Side-chain replacements in a nanobody against alpha-aspartyl dipeptidase

Target, alpha-aspartyl dipeptidase from Lactobacillales (possibly a single domain): MKSSFLKKLENAKLLFISGGNTFYLLQELKRKNLLSLIFKQINQGLPFIGESAGAIILAPNIEYNKIMDNTELAPELIDYCSLGITNFYTLPHYIEFPFIETVQKTLTAYQAKLNLVPISNSEVIIMNDTSYEILK

Starting nanobody (VHH): QVQLVESGGGLVRTGGSLRLSCAASGSTFGIEYAKWYRQAPGLQREWIATINAAGEPFYASSVEGRFTGSRENEETVYLYLNNLEPEDTAVYYCEVLFRWQPETYWGQGTQVTVSS

A model of the two together, with the target as the first chain:
């Protein structure tokens, strides 16, 4: 079972990780020992698409998302270290109902401490090795 | 006032080993991640390893099995270079992101030279 999934990931032409609770996603990735493999594949050129939670886990740490997502859904998560593919912290659902208040609270709490990158549901971050840009 | 100092480079024969160190000072917060790169003359800088805040290491295929990354404490990480080959000759750099700081920092580099 484990070797079948690992073979699929190693042979993939594209990896897509969608939304859901970010803390639960990270917990399950750590429990299944998938972080290092995903990190390796992305850094070696595997195209990756992350949506919502899938975009957030590219950051070095996901703690900043605790205002927008419920940490209690991940009771076995002992640290919030994430992939660290990016040096920035994606803040999805920017100016989108029903997230307006929680996004604003997140900005207020973290904007001076982290390189937050707000992105609306209609925008996409395109990242290459050394830079990123936002397409609207 | 944040400073990063790489050390531990030097001249070593093929098959030899070195321990590189990346030590941070002047930050109020510990290392969120450290990334190791190397650059040989005339080549582009190559990512080789990452060590996150939990001490988990990740490696490029070119060094996996020979190099080991570890975290000593909140301010220091190591890269153990084993079974060195002449092709490993390069300047080795660390790039550090500190917790609760938006910018990354780079060390000055440490030269590794592997002789045949």
């Amino acid at each position: 079972m484990k070797s079948s999934f690992l073979k699929k990931l190693e042979n993939a032409k594209l990896l897509f990780i969608s939304g859901g609770n970010t803390f639960y996603l990270l917990q399950e990735l750590k429990r299944k020992n998938l972080l290092s493999l995903i990190f390796k594949q992305i850094n070696q050129g595997l195209p990756f698409i992350g949506e919502s939670a899938g975009a957030i886990i590219l950051a070095p740490n996901i703690e900043y998302n605790k205002i927008m997502d419920n940490t209690e859904l991940a009771p076995e998560l002992i640290d919030y270290c994430s992939l660290g593919i990016t040096n920035f912290y994606t803040l999805p659902h920017y100016i989108e109902f029903p997230f307006i208040e929680t996004v604003q609270k997140t900005l207020t709490a973290y904007q001076a401490k982290l390189n937050l990158v707000p992105i609306s549901n209609s925008e996409v971050i395109i990242m290459n090795d050394t830079s990123y840009e936002i397409l609207k | 006032q944040v400073q990063l100092v790489e050390s531990g480079g030097g001249l070593v024969r093929t098959g030899g080993s070195l321990r590189l160190s990346c030590a941070a000072s002047g930050s109020t917060f510990g290392i969120e991640y450290a990334k190791w790169y190397r650059q040989a003359p005339g080549l582009q800088r190559e990512w080789i390893a990452t060590i996150n805040a939990a001490g988990e290491p990740f490696y490029a295929s070119s060094v996996e099995g020979r190099f080991t990354g570890s975290r000593e404490n909140e301010e220091t990480v190591y890269l153990y270079l084993n079974n060195l080959e002449p092709e490993d000759t390069a300047v080795y750099y660390c790039e550090v992101l500190f917790r609760w700081q938006p910018e990354t920092y780079w060390g000055q580099g440490t030269q590794v030279t592997v002789s045949s």

Residues were numbered sequentially along each chain, without an antibody numbering scheme. All structures and binding effects described here were computed, and none was measured.

The site combined a helical stretch of the target, from Leu35 to Gln44, with loops around Pro60, Cys81 to Asn87, and Lys113 to Asn115. The nanobody's CDR2 and nearby framework covered the helix, CDR1 reached target Pro60, Asn61 and Gly84, and CDR3 extended to target Tyr110 and the loop after it. Each round made replacements in the parent sequence, meaning the best nanobody so far, and was compared with it.

Round 1. Trp100Phe replaced a CDR3 tryptophan that lay against target Tyr110, Lys113 and Leu114. Predicted affinity went down, and the parent sequence was kept. Phe100 touched only Lys113, suggesting that a single ring was too small to span the patch covered by the indole.

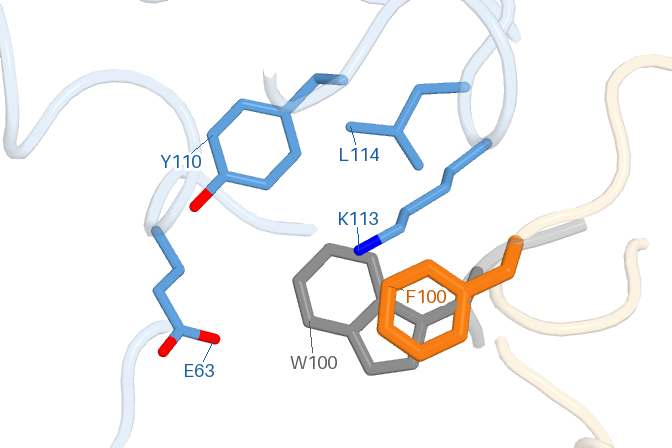
Trp100Phe near target Tyr110, Lys113 and Leu114, with the old side chain in gray, the new one in orange and target residues in blue. Here and below, any dashes link polar atoms that lie close in one sampled model; the description keeps to bonds found in a majority of the models.

Round 2. Thr50Phe and Ala54His were made together in CDR2, where Thr50 had touched target Phe39 and Ala54 had touched target Cys81. The variant was predicted to be a stronger binder and became the parent sequence. Phe50 met both Phe39 and Gly84 of the target, while His54 added Asp79 to its Cys81 contact. Nanobody Lys35 and Trp47 also gained packing with target Phe39 and Lys40, respectively, and Ser61 gained a backbone hydrogen bond to target Gln44. The larger side chains probably filled spare room, though neither could be credited alone.

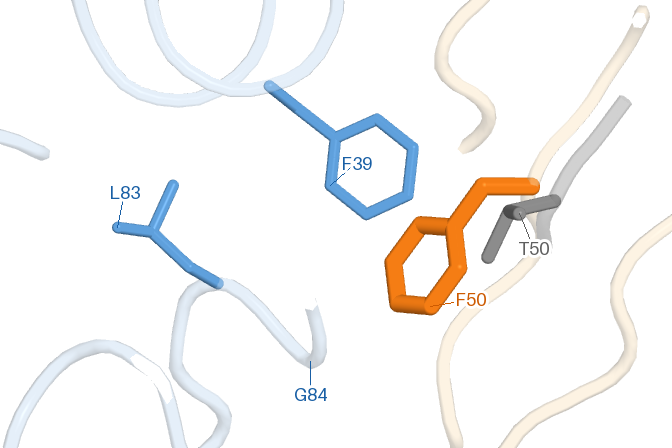
Thr50Phe beside target Phe39, Leu83 and Gly84.

Round 3. Tyr33Phe removed the hydroxyl from a CDR1 ring that rested on target Pro60. The change was predicted to hurt binding severely and was dropped. The complex could not be modelled with confidence. The hydroxyl may have suited the polar surroundings near target Thr86 and Asn87, but no hydrogen bond had been identified for it, so the contacts did not explain so large a loss.

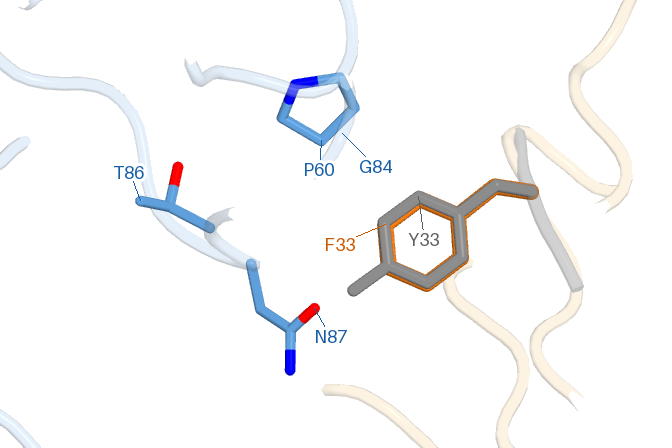
Tyr33Phe among target Pro60, Gly84, Thr86 and Asn87.

Round 4. Tyr33Gly was paired with Lys35Asn. Besides the Tyr33 ring on target Pro60, this concerned a lysine that lay along target Phe39 and hydrogen-bonded to the backbone of Gly84 and Ile85. The variant was classed as strongly affinity-lowering in the prediction and was set aside. No reliable binding geometry emerged. Glycine offered no ring, and asparagine was probably too short to reach the target backbone, but the two effects were not separated.

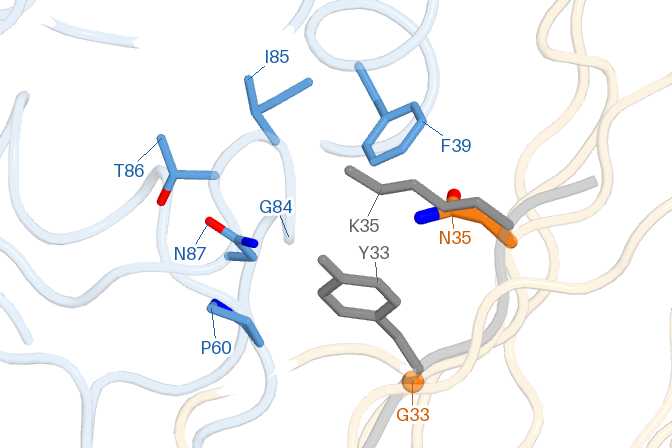
Tyr33Gly and Lys35Asn near target Phe39, Pro60, Gly84, Ile85 and Asn87.

Round 5. Phe50Thr and Trp100Phe altered the residues lying on target Phe39 and Gly84 and on target Tyr110, Lys113 and Leu114, respectively. Together they made predicted binding much weaker, and the parent sequence stood. The nanobody's placement became uncertain. The decline exceeded that for Trp100Phe in round 1, which suggested that shrinking both packing sites left too little to hold the complex together.

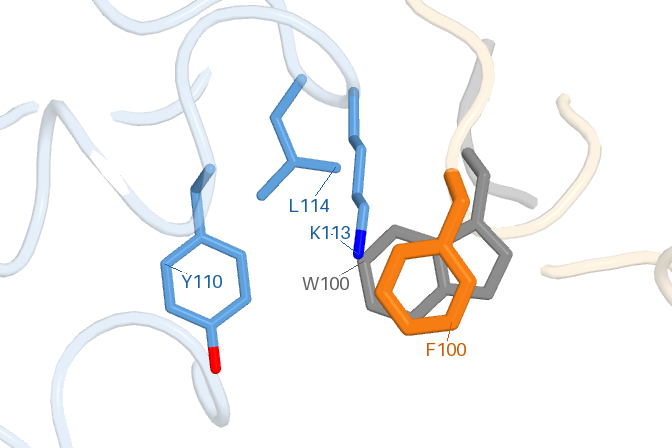
Trp100Phe, one of the two replacements, beside target Tyr110, Lys113 and Leu114.

Round 6. Two changes were made: Tyr33Ser, over target Pro60, and Lys35Asn, at the contact with target Phe39 and the Gly84 and Ile85 backbone. The computed outcome was a steep decline, so neither was kept. Again there was no dependable model of the complex. A small hydroxyl-bearing residue did not rescue the pairing seen in round 4, although Asn35 could have been responsible both times.

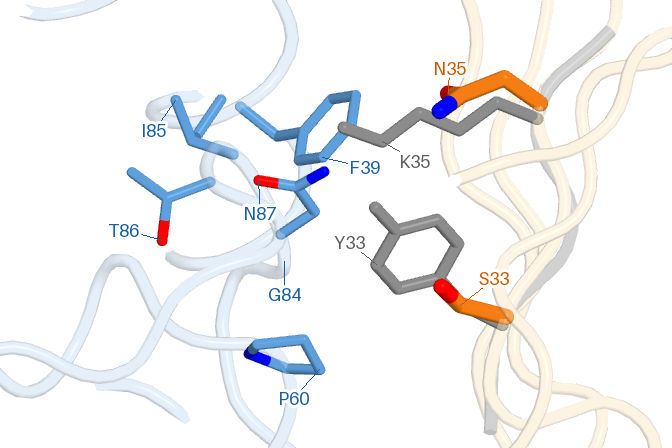
Tyr33Ser and Lys35Asn near target Phe39, Pro60, Gly84, Ile85 and Asn87.

Round 7. Trp100Met put a flexible chain in place of the indole on target Tyr110, Lys113 and Leu114. Predicted affinity fell, leaving the parent sequence unchanged. Like phenylalanine, methionine retained only Lys113, and a salt bridge from nanobody Arg99 to target Glu63 also disappeared. Hydrophobic character alone seemed insufficient to replace the broad, flat surface of tryptophan.

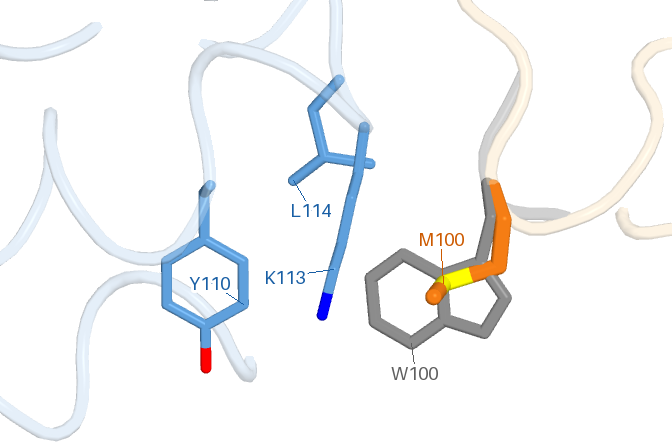
Trp100Met facing target Tyr110, Lys113 and Leu114.

Round 8. Trp100Phe, at the same patch, was combined with Gln101Ser, whose original residue made a backbone-to-backbone hydrogen bond with target Lys113. The variant was about the same as the parent sequence in predicted binding and was not adopted. Phe100 again touched only Lys113, Ser101 held no lasting contact, and the Arg99 salt bridge was lost, while nanobody Leu97 gained target Asn87. A shift in CDR3 may have offset the smaller ring, but the contacts did not clearly explain the tie.

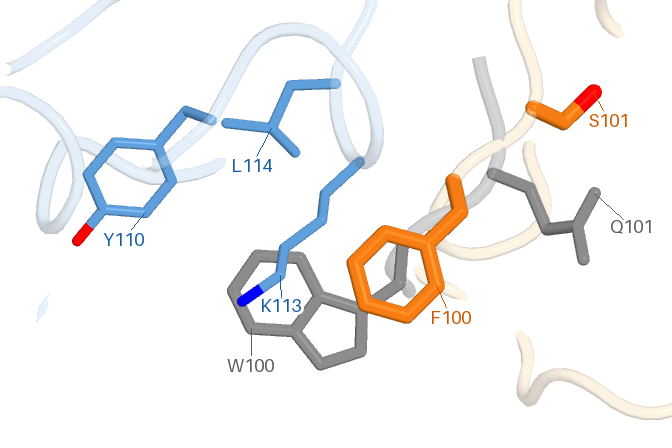
Trp100Phe and Gln101Ser near target Tyr110, Lys113 and Leu114.

Round 9. Tyr33His changed the ring on target Pro60, and Tyr59Trp changed a CDR2 residue that only grazed target Lys40. The pair was predicted to hurt binding and was discarded. His33 kept Pro60, reached Gly84 and hydrogen-bonded to Asn87, while Trp59 remained marginal. Nanobody His54 and Glu95 gained hydrogen bonds to target Asp79 and Asn87, respectively. However, the helix lost packing between nanobody Lys35 and target Phe39, Trp47 and target Lys40, and Phe58 and target Leu35. The added polar contacts apparently did not repay that loss, whichever replacement caused it.

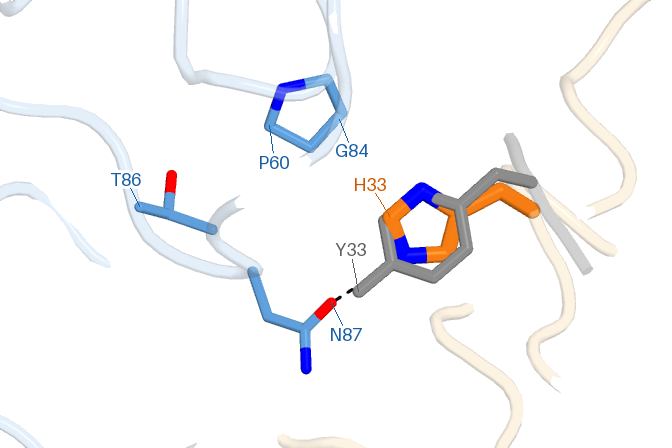
Tyr33His among target Pro60, Gly84, Thr86 and Asn87.

Round 10. Phe58Trp enlarged a CDR2 ring that sat against target Leu35, Ser36 and Phe39. The variant was classed as affinity-enhancing in the prediction and became the parent sequence. Trp58 had the same partners, so the gain probably came from fuller coverage of this largely hydrophobic helix face. The salt bridge between nanobody Arg99 and target Glu63 was lost, suggesting that it was dispensable.

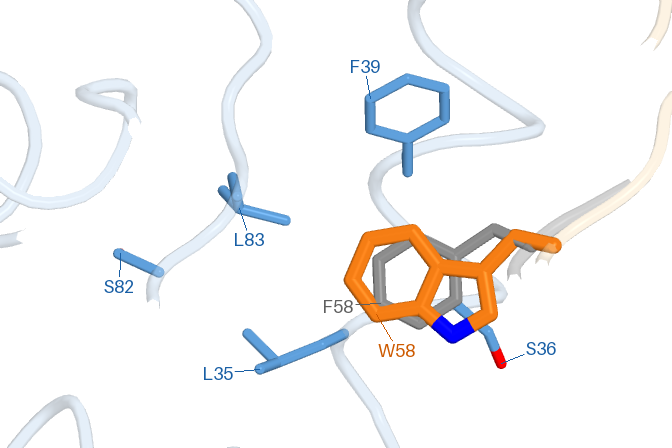
Phe58Trp against target Leu35, Ser36 and Phe39, with Ser82 and Leu83 nearby.

Round 11. Phe50Thr, at the contact with target Phe39 and Gly84, was combined with Glu56Asp, at a position with no persistent target contact. These replacements made predicted binding weaker and were not retained. Thr50 kept Phe39 but lost Gly84, and Asp56 found no partner. Nanobody His54 lost target Cys81, while Glu32 gained a hydrogen bond to target Asn61. Reduced bulk at position 50 was the likelier cause, in line with rounds 2 and 5, though it was never tested alone.

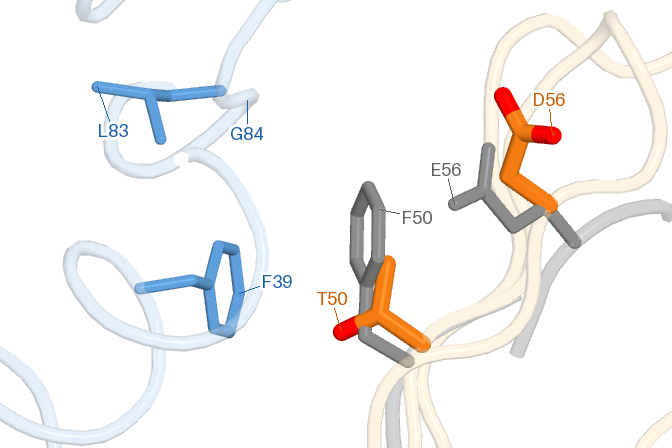
Phe50Thr and Glu56Asp, shown with target Phe39, Leu83 and Gly84.

Round 12. The changes were Ala53Thr, at a CDR2 residue that just brushed target Cys81, and Leu97Glu, at a CDR3 residue that pressed on target Pro60. The computed outcome was a large decline, and the parent sequence remained. Thr53 touched target Pro60 and hydrogen-bonded to Asn61, while Glu97 left Pro60 to contact and hydrogen-bond with target Tyr89. Nanobody Pro102 gained target Leu114, but Lys35 lost its bond to target Ile85, Trp47 lost target Lys40, and Trp100 lost target Tyr110. Placing a charge at a hydrophobic contact may have unsettled the interface, although Thr53 could also have contributed.

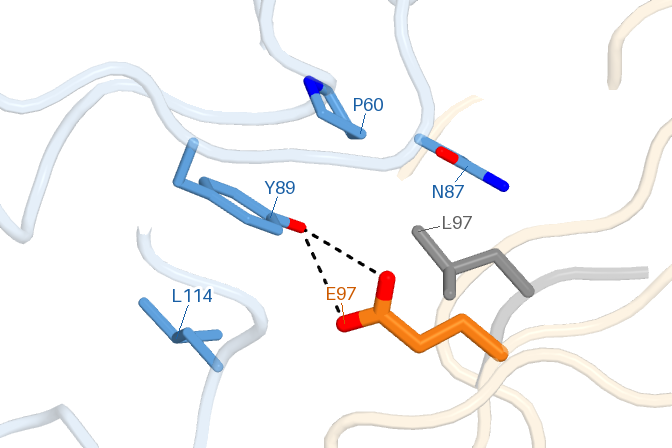
Leu97Glu near target Pro60, Asn87, Tyr89 and Leu114.

Round 13. Tyr33Phe, over target Pro60, was combined with Pro102Val, at a CDR3 residue touching target Asn115. Predicted affinity dropped sharply, and the variant was dropped with it. Phe33 contacted target Pro60 and Asn87, and Val102 kept Asn115, but nanobody Gln101 lost its backbone bond to target Lys113. Removing proline may have loosened CDR3, yet Tyr33Phe alone had been enough for a large predicted loss in round 3.

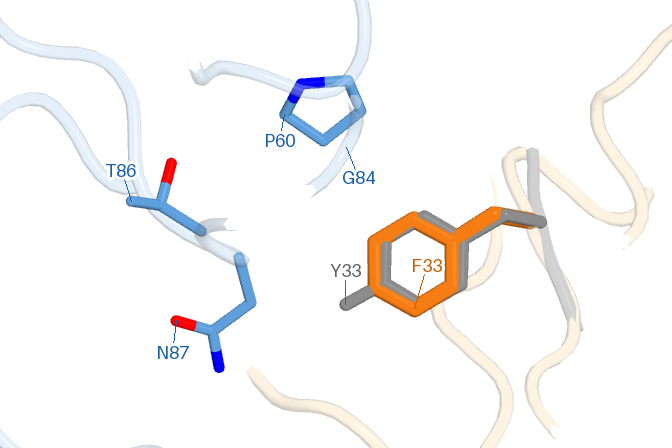
Tyr33Phe, one of the two replacements, near target Pro60, Gly84, Thr86 and Asn87.

Round 14. Phe50Met and Pro102Arg replaced the residues on target Phe39 and Gly84 and on target Asn115, respectively. The variant was essentially no different in predicted binding, so the parent sequence was retained. Met50 kept only Phe39, while Arg102 kept Asn115 and hydrogen-bonded to the backbone of target Gln111 and Leu114. Nanobody Leu97 gained target Asn87, but Trp100 lost target Tyr110 and Gln101 lost its bond to target Lys113. The gains and losses may have roughly cancelled.

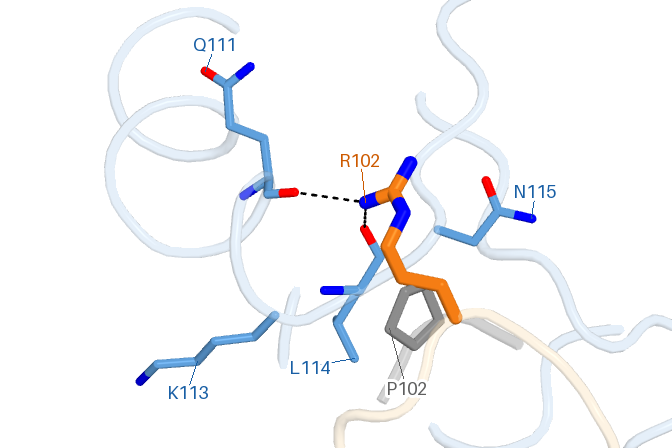
Pro102Arg beside target Gln111, Lys113, Leu114 and Asn115.

Round 15. Phe29Asn changed a CDR1 residue without a steady partner on the target, and Thr104Ser changed a CDR3 residue that leaned on target Asn87. The pair was predicted to help binding and was carried forward. Asn29 likewise made no stable contact, whereas Ser104 hydrogen-bonded to Asn87. Nanobody Pro102 and Trp106 gained target Leu114 and Thr130, respectively. Losing the methyl group may have let the hydroxyl and its neighbours settle closer, though an indirect effect of Asn29 was not excluded.

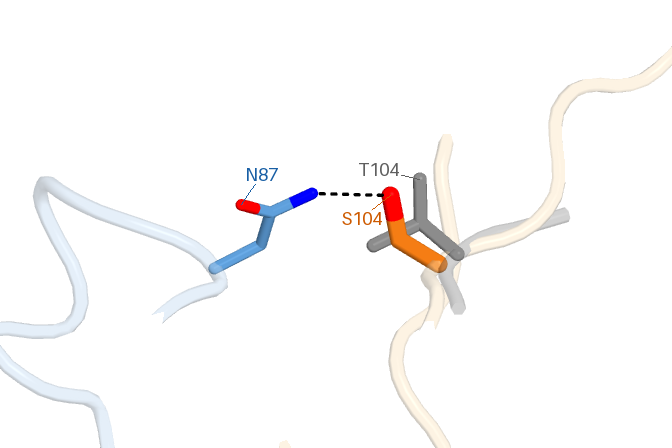
Thr104Ser next to target Asn87.

The round 15 variant was the best overall, carrying Phe29Asn, Thr50Phe, Ala54His, Phe58Trp and Thr104Ser. Its interface was modelled with confidence, and its predicted binding was far better than that of the starting nanobody.

Final sequence: QVQLVESGGGLVRTGGSLRLSCAASGSTNGIEYAKWYRQAPGLQREWIAFINAHGEPWYASSVEGRFTGSRENEETVYLYLNNLEPEDTAVYYCEVLFRWQPESYWGQGTQVTVSS

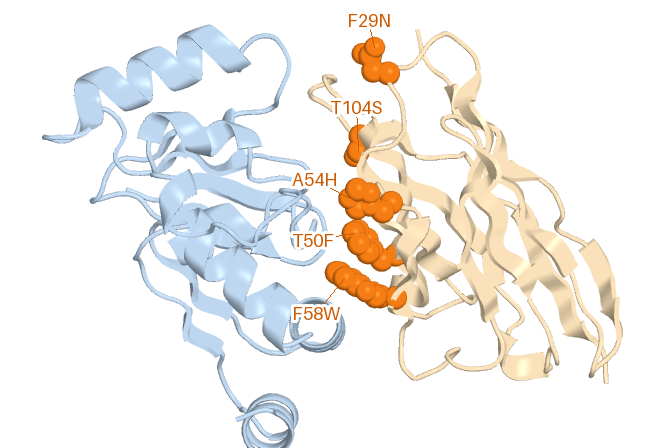
The whole final complex, with the target in pale blue, the nanobody in pale orange and the side chains that differ from the start as orange spheres.

The predictions favored broad aromatic coverage of the target helix around Leu35 and Phe39, supplied by nanobody Trp47, Phe50 and Trp58. They also favored tryptophan at position 100, spanning target Tyr110, Lys113 and Leu114, and tyrosine at position 33, over target Pro60. The best design kept the long Lys35 for the target's Gly84 and Ile85 backbone and the hydrophobic Leu97 beside Pro60, and added His54 near target Asp79 and Ser104 at target Asn87, although these were only tested in combinations. Nanobody Ser61 and Glu64, bonding to target Gln44 and Lys40, were never varied.

The predictions argued against replacing Tyr33, even with phenylalanine, and generally against shrinking Trp100. Variants with threonine at position 50, asparagine at 35 or glutamate at 97 also lost ground. Extra hydrogen bonds did not improve predicted binding when they came at the expense of established packing.